Side-chain swaps in a minibinder against ribonuclease VapC

The site on ribonuclease VapC from Pseudomonadota posed a mixed chemical problem: leucine, alanine and phenylalanine side chains on its helices lay beside loops bearing arginine and glutamate. A helical, 74-residue binder had to cover nonpolar surface without leaving those charges buried and unpaired. All structures and binding effects were computed rather than measured, and may be mistaken.

Target: MIVDTSIIVALAAREASCVWIHRAFEAHPHERLRMSWVNIAEAGMVLERATGGASVELEGALRALGVEALEVDFQILGAAIGARSRFPLNFGDCFAYAHASLRREPLMTLDEDFLSSDLQTVVHPKRWPVAERVSARKPARRKLPR

Starting binder: DDLEKLEKLEKKILKAEKKAGKNIKLVNQANFLLIGAKRVAKMDPEDRKEFIKKLAEALKELEKKVEEAMKKKK

Co-folded model of the target and the binder:
């Protein structure tokens, strides 16, 4: 299962969406967690700006979750470039899409923009109500620095 | 027993979290370990052994960092 930046940031920032994330993890206990290096870098940059690096050690967090980092090759790059023109996805989202699309894996995200994509399975509060309904609400989103 | 190993790991994670106190980085690292442990408990037995090993390695690193942080507070 591919996880994107929004999942890691929400867990580190202890957002209300964490309740849904915990339930979604419990509902998918057999899924290995994977994340693009692009999204890992984005998560690190978001958290660094938001907290000055005070809230989480990113490598330790990813290891604790058992997250496998995914490399970007020319096939992933081509899929990400194509996704940018086809869907309302930002830079980082295009790489999460590319990995999920080419690997044929579910994508777990808090970002609604993926619901407009052609991914077969998007594990999102609006599509996967295994979590509590309250977790489908704001403020479930990436925390951006000011 | 894998479940017994997980229970021991969870107990150690909670102990490390308490020792971390107000150190937000170390508390968050412990929280990620607890999330990981809950997932492993629900895995098929064949997959648990690999992830228990990964959790134990990550816990050793957390315990080391907590010990180092406690020494600096003297």
């Amino acid at each position: 299962m591919i996880v994107d930046t929004s999942i890691i940031v929400a867990l580190a920032a202890r957002e209300a969406s964490c309740v849904w994330i915990h339930r979604a993890f419990e509902a998918h206990p057999h899924e290995r967690l994977r994340m693009s290096w692009v999204n890992i870098a984005e998560a690190g940059m978001v958290l660094e700006r938001a907290t000055g690096g005070a809230s989480v050690e990113l490598e330790g967090a990813l290891r604790a979750l058992g997250v496998e980092a995914l490399e970007v090759d020319f096939q992933i790059l081509g899929a990400a470039i194509g996704a940018r023109s086809r869907f309302p996805l930002n830079f980082g989202d295009c790489f999460a899409y590319a990995h999920a699309s080419l690997r044929r894996e579910p994508l777990m995200t808090l970002d609604e923009d993926f619901l407009s994509s052609d991914l077969q399975t998007v594990v999102h509060p609006k599509r996967w109500p295994v979590a509590e309904r309250v977790s489908a609400r704001k403020p479930a989103r990436r925390k951006l620095p000011r | 027993d894998d479940l017994e190993k997980l229970e021991k790991l969870e107990k150690k994670i909670l102990k490390a979290e308490k020792k971390a106190g107000k150190n937000i980085k170390l508390v968050n690292q412990a929280n990620f370990l607890l999330i990981g442990a809950k997932r492993v408990a629900k895995m098929d037995p064949e997959d648990r052994k690999e992830f228990i090993k990964k959790l134990a390695e990550a816990l050793k690193e957390l315990e080391k960092k907590v010990e180092e942080a406690m020494k600096k507070k003297k």

Each trial was compared with the reference, the best design so far, and its swaps were kept only if it became the new reference. Residues belong to the binder unless assigned to the target.

Trial 1. I35→F with M43→L was predicted to impair binding. In helix 2, I35 had rested against target H22, F25 and L65, while loop residue M43 only grazed target P29. The variant could not be placed reliably, perhaps because a phenyl ring crowded the isoleucine's space.

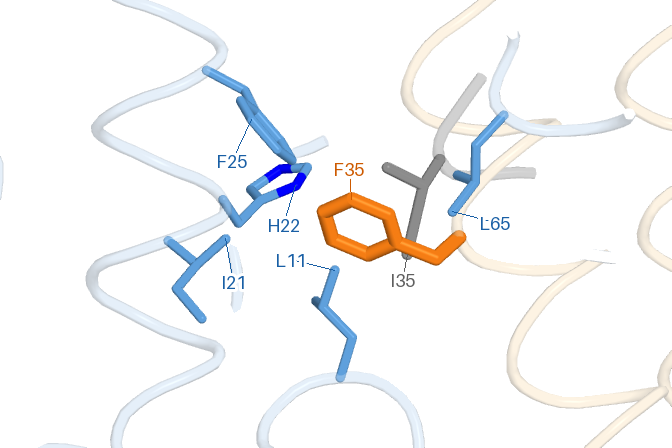
I35→F near target H22, F25 and L65, with the old side chain gray, the new one orange and target residues blue. Only one of the repeated predictions is pictured each time, with dashes for its possible hydrogen bonds; some don't hold up in repeat predictions, and the text doesn't count them.

Trial 2. K25→R, N28→D and R39→K together underperformed in silico. K25 had touched target A54, and N28 had hydrogen-bonded to target R14 and the S55 backbone. R39 had lain against target F25 and L33 while bonding to the target's H28 and E31 backbone. No dependable pose emerged, but aspartate cannot donate hydrogen bonds as asparagine does, and lysine lacks arginine's broad, flat donor group.

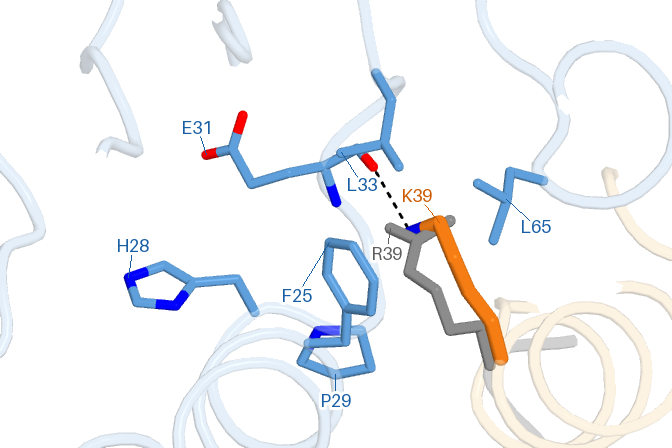
R39→K beside target F25, H28, E31 and L33.

Trial 3. The pair E50→Y and E61→Q was expected to reduce affinity. These helix 3 glutamates had only brushed target R32 and R63, respectively. The new pose was uncertain, though removing negative charge near arginines may have weakened electrostatic attraction.

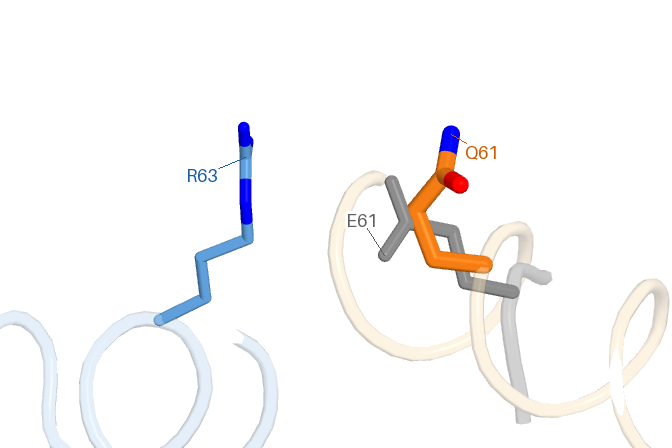
E61→Q next to target R63.

Trial 4. N31→F with D44→P was predicted to improve binding and became the reference. N31 had scarcely reached target R14, whereas F31 lay against both target L11 and R14, as suits a ring that can cover a leucine and an arginine's aliphatic stem. P44 settled against target H30, which D44 had merely skimmed. Either swap could have supplied the gain.

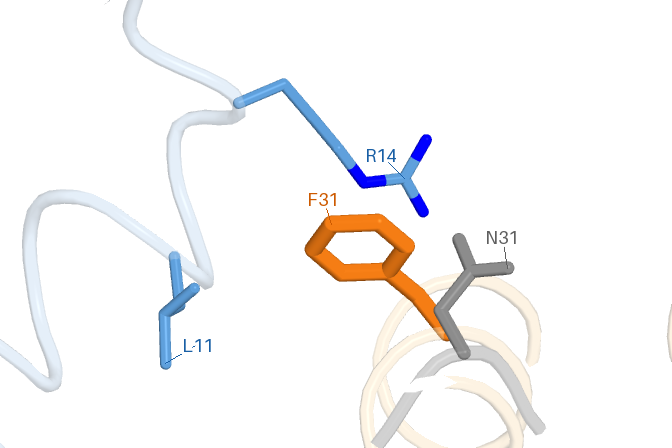
N31→F with target L11 and R14.

Trial 5. Combining L26→A, R39→K and L55→F was expected to reduce affinity sharply. L26 had made no lasting target contact, L55 had covered target A64, and R39 had bonded to the target's E31 backbone. With no credible pose, the loss of arginine and the added bulk at 55 both remained possible causes.

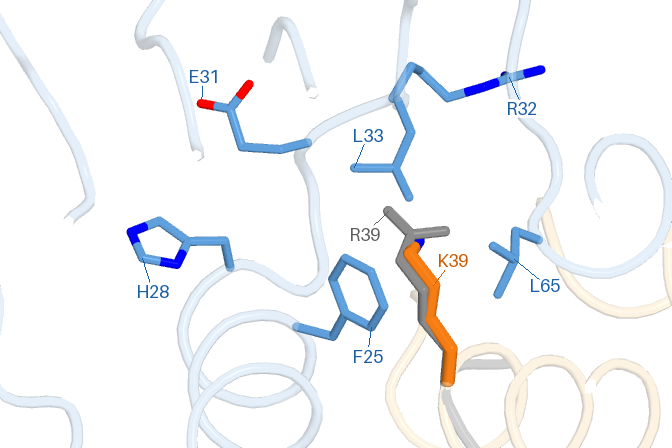
R39→K among target F25, E31 and L33.

Trial 6. F31→W with R39→E underperformed badly in silico. The swaps enlarged the ring that had met target L11 and R14 and reversed the charge beside the target's E31 backbone. The complex was not modelled convincingly, but a carboxylate would be a poor partner for backbone carbonyls.

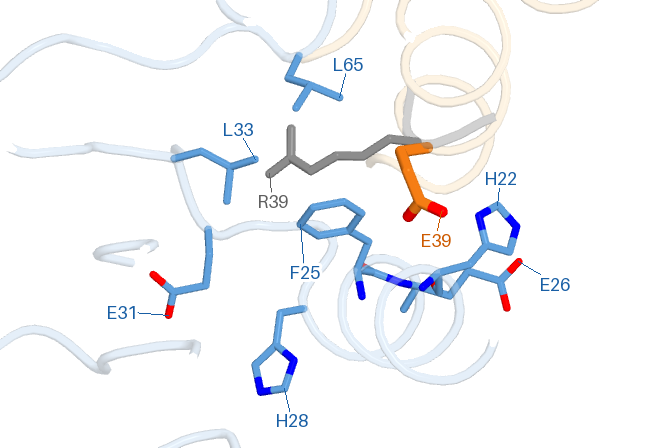
R39→E near target F25, E31 and L33, with the variant overlaid on the earlier pose.

Trial 7. K25→R and E50→N were predicted to impair binding. R25 retained the lysine's contacts with target A54 and E57, reached target V56 and formed a backbone-to-backbone hydrogen bond with target A54. However, neutral N50 gave up the salt bridge that E50 now made with target R32, a loss that may have outweighed those additions.

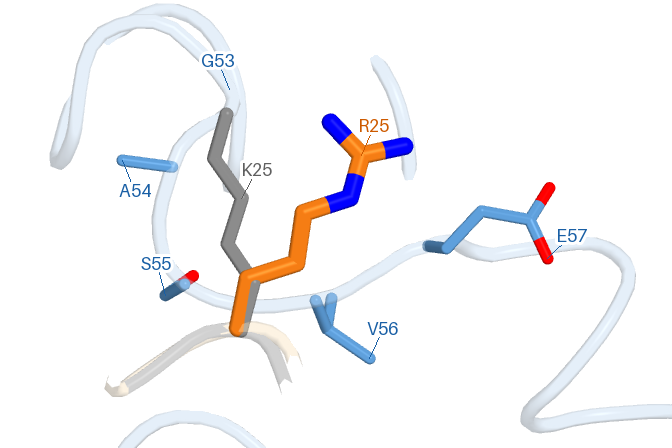
K25→R along target A54, V56 and E57, with the old binder overlaid on the new pose.

Trial 8. E50→Y with L55→N also underperformed in silico. Y50 lost the salt bridge to target R32, polar N55 no longer covered target A64, and F51 left target G66. Charge pairing and nonpolar cover were lost together, so their costs could not be separated.

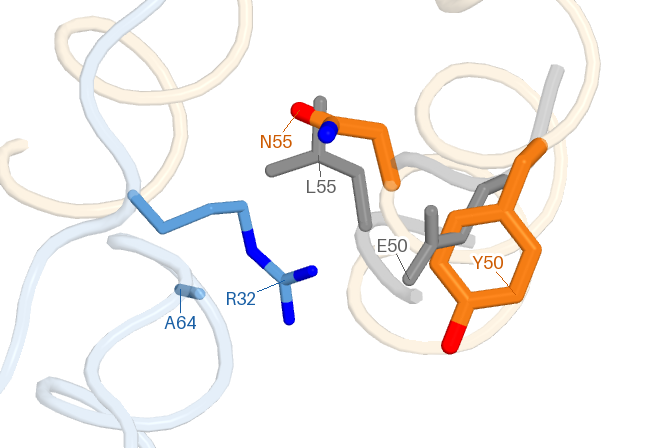
L55→N and E50→Y with target A64 and R32.

Trial 9. I24→K and V27→S were expected to enhance affinity, giving a new reference. I24 had by then no stable contact, and K24 only grazed target A54 and S55. V27 had brushed target R14, whereas S27 hydrogen-bonded to it through its own backbone, possibly because the smaller side chain allowed a closer approach. Q29 also gained a bond to the target's E57 backbone.

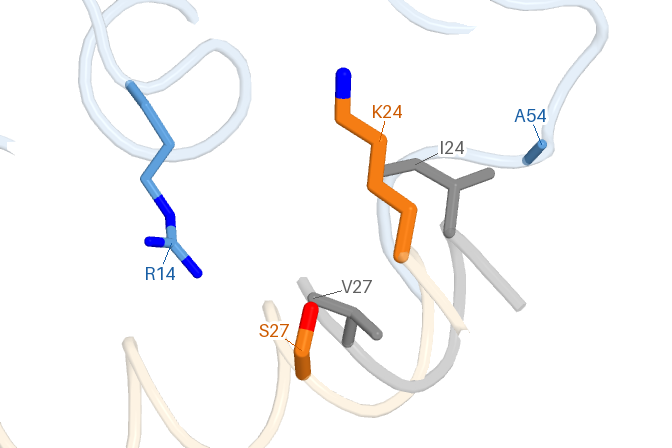
I24→K and V27→S near target A54 and R14.

Trial 10. Predicted binding was impaired by I35→V with F51→A. V35 kept target H22, F25 and L65 but lost target L11, and A51 reached neither target R32 nor G66, which the ring had covered. E50's salt bridge, Q29's hydrogen bond and F31's contact with target H22 also disappeared, suggesting that the trimming loosened the wider interface.

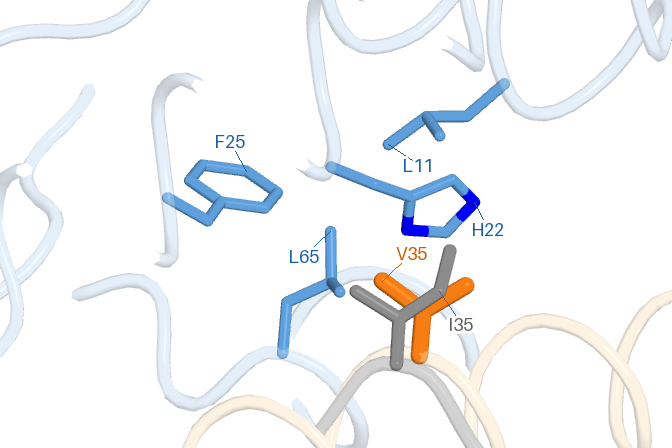
I35→V facing target L11, H22, F25 and L65.

Trial 11. N28→Y with F32→W was predicted to impair binding severely. N28 had bonded to target R14 and the target's A12 and S55 backbone, while F32 had nestled among target L11, A12, V56, A61 and L65. No reliable pose was found, plausibly because these enclosed positions lacked room for larger rings.

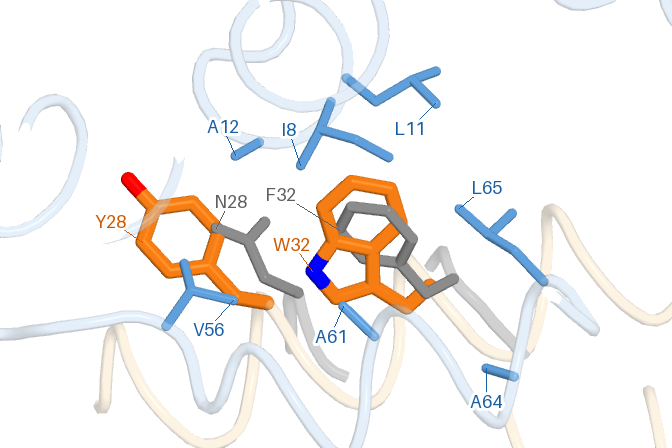
F32→W and N28→Y amid target L11, A12, V56, A61 and L65.

Trial 12. R39→W, P44→E and F51→E fell far behind the reference in silico. They removed the arginine bonded to the target's E31 backbone, the proline on target H30 and the ring on target R32 and G66. The pose was unresolved, and placing an acid near target R32 evidently did not compensate.

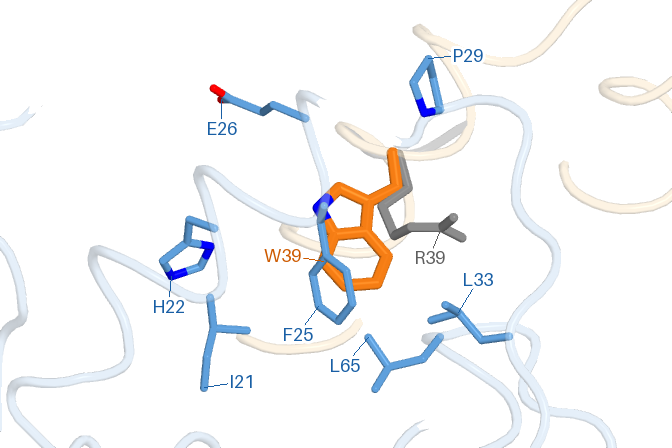
R39→W near target F25, P29 and L33, with the variant overlaid on the earlier pose.

Trial 13. I35→V, K42→S and A58→L outperformed the reference in silico and replaced it. A58 had hardly touched target R63, but the longer L58 covered target R63 and A64, a plausible source of the gain. V35 held target L11, H22 and L65 while releasing target F25, so valine was tolerable in this combination. S42 touched target E26, as K42 had. R39 gained a bond to the target's L65 backbone, although K25 and N28 lost theirs to target A54 and A12.

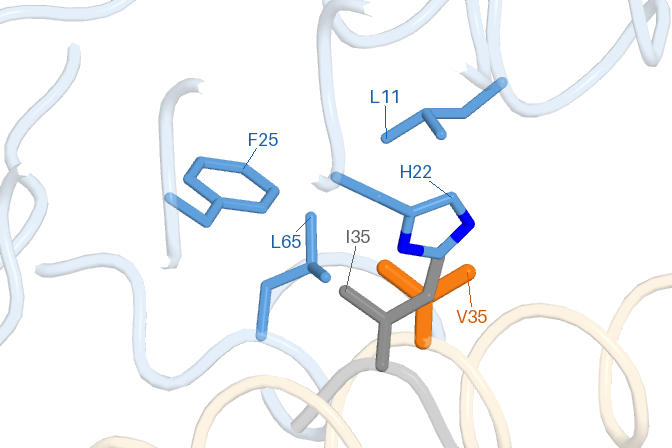
I35→V with target L11, H22, F25 and L65.

Trial 14. V35→H with G36→K was expected to reduce affinity greatly. H35 hydrogen-bonded to target H22 but left target L65, which K36 now touched, where glycine had barely met target A64 and L65. The binder shifted. E17 gained a salt bridge to target R14, but D47 and E50 lost theirs to target R32, and R39 lost its bond to target L65. Polar bulk on this nonpolar patch probably displaced the helix.

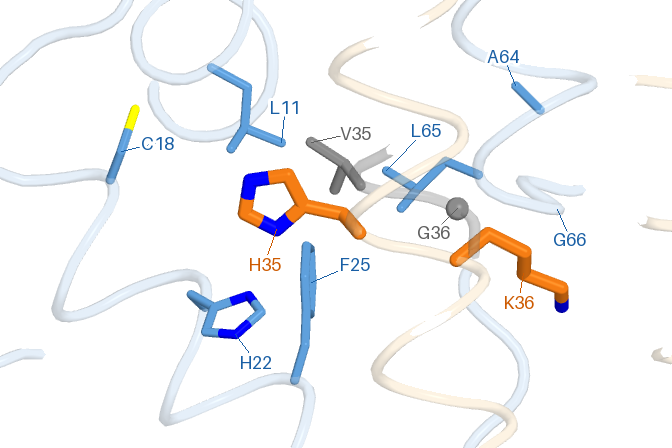
V35→H and G36→K near target L11, H22, A64 and L65.

Trial 15. L14→E, K25→A and Q29→L were predicted to improve binding and were carried forward. Position 14, in helix 1, stayed clear of the target, and A25 largely relinquished the lysine's contact with target E57. L29 kept the glutamine's contact with target E57 and added target G60, whose exposed backbone may suit nonpolar cover. L58 also reached target G60. E17 and K65 formed salt bridges with target R14 and E57, respectively, while N28 lost its bond to target R14.

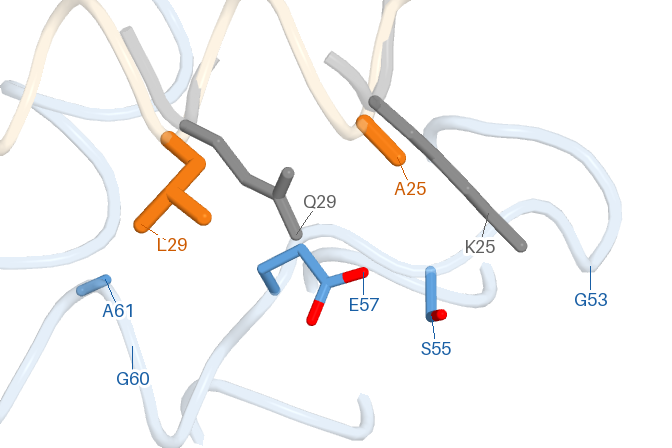
K25→A and Q29→L beside target S55, E57 and G60.

Trial 16. D1→S, K65→L and E68→K left predicted affinity essentially unchanged and were not kept. Positions 1 and 68 had no lasting target contact before or after. L65 lost the salt bridge to target E57 and only skimmed target V56, and L29 and F32 left target E57 and L65. New hydrogen bonds from N28 to target R14 and E57 may have offset these losses.

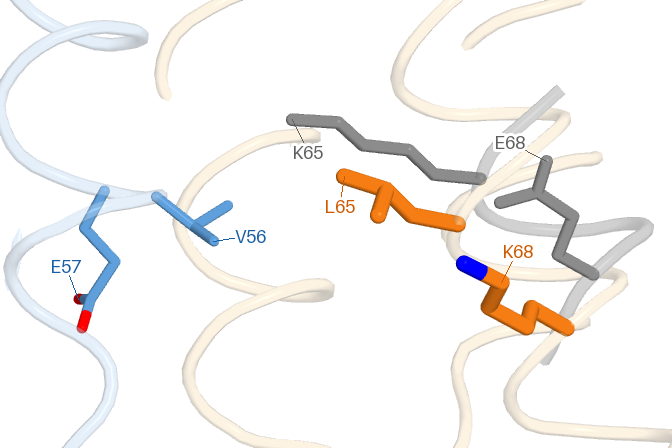
K65→L and E68→K with target V56 and E57.

The best design came from trial 15 and combined the swaps of trials 4, 9, 13 and 15. It far outperformed the starting binder in silico, with a confidently modelled interface.

Final binder: DDLEKLEKLEKKIEKAEKKAGKNKALSNLAFFLLVGAKRVASMPPEDRKEFIKKLAELLKELEKKVEEAMKKKK

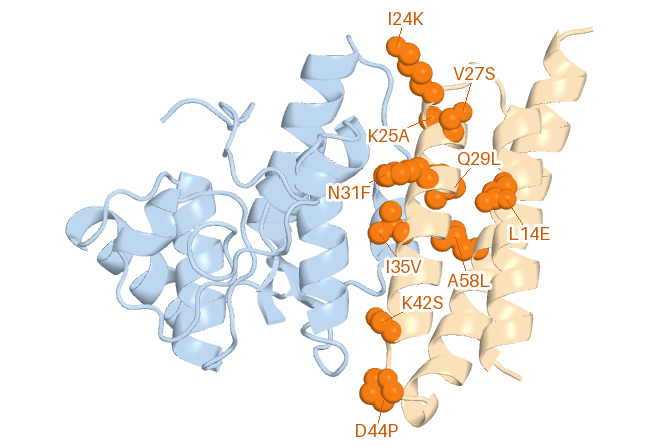
The final complex, with the target pale blue, the binder pale orange and side chains differing from the start as orange spheres.

The predictions favored a fitted nonpolar core on helix 2: phenylalanines at 31 and 32 over target L11, and valine or isoleucine at 35 against target H22 and L65. Leucines at 29, 33, 55 and 58 extended this cover across the target's G60 to A64 stretch, with P44 on target P29 and H30 and F51 on target R32. Arginine was favored at 39, where it combined packing on target F25 and L33 with backbone hydrogen bonds; every variant replacing it fared worse.

At the rim, the predictions favored acids facing target arginines (E17 with target R14, D47 and E50 with target R32, and E61 with target R63) and a small serine at 27, while K65's salt bridge appeared dispensable. They disfavored larger rings at 28, 31, 32 and 35, polar bulk at 35 and 36, neutral residues at 50, and replacement of F51 or L55. Because every trial combined swaps, each of these preferences remained an inference.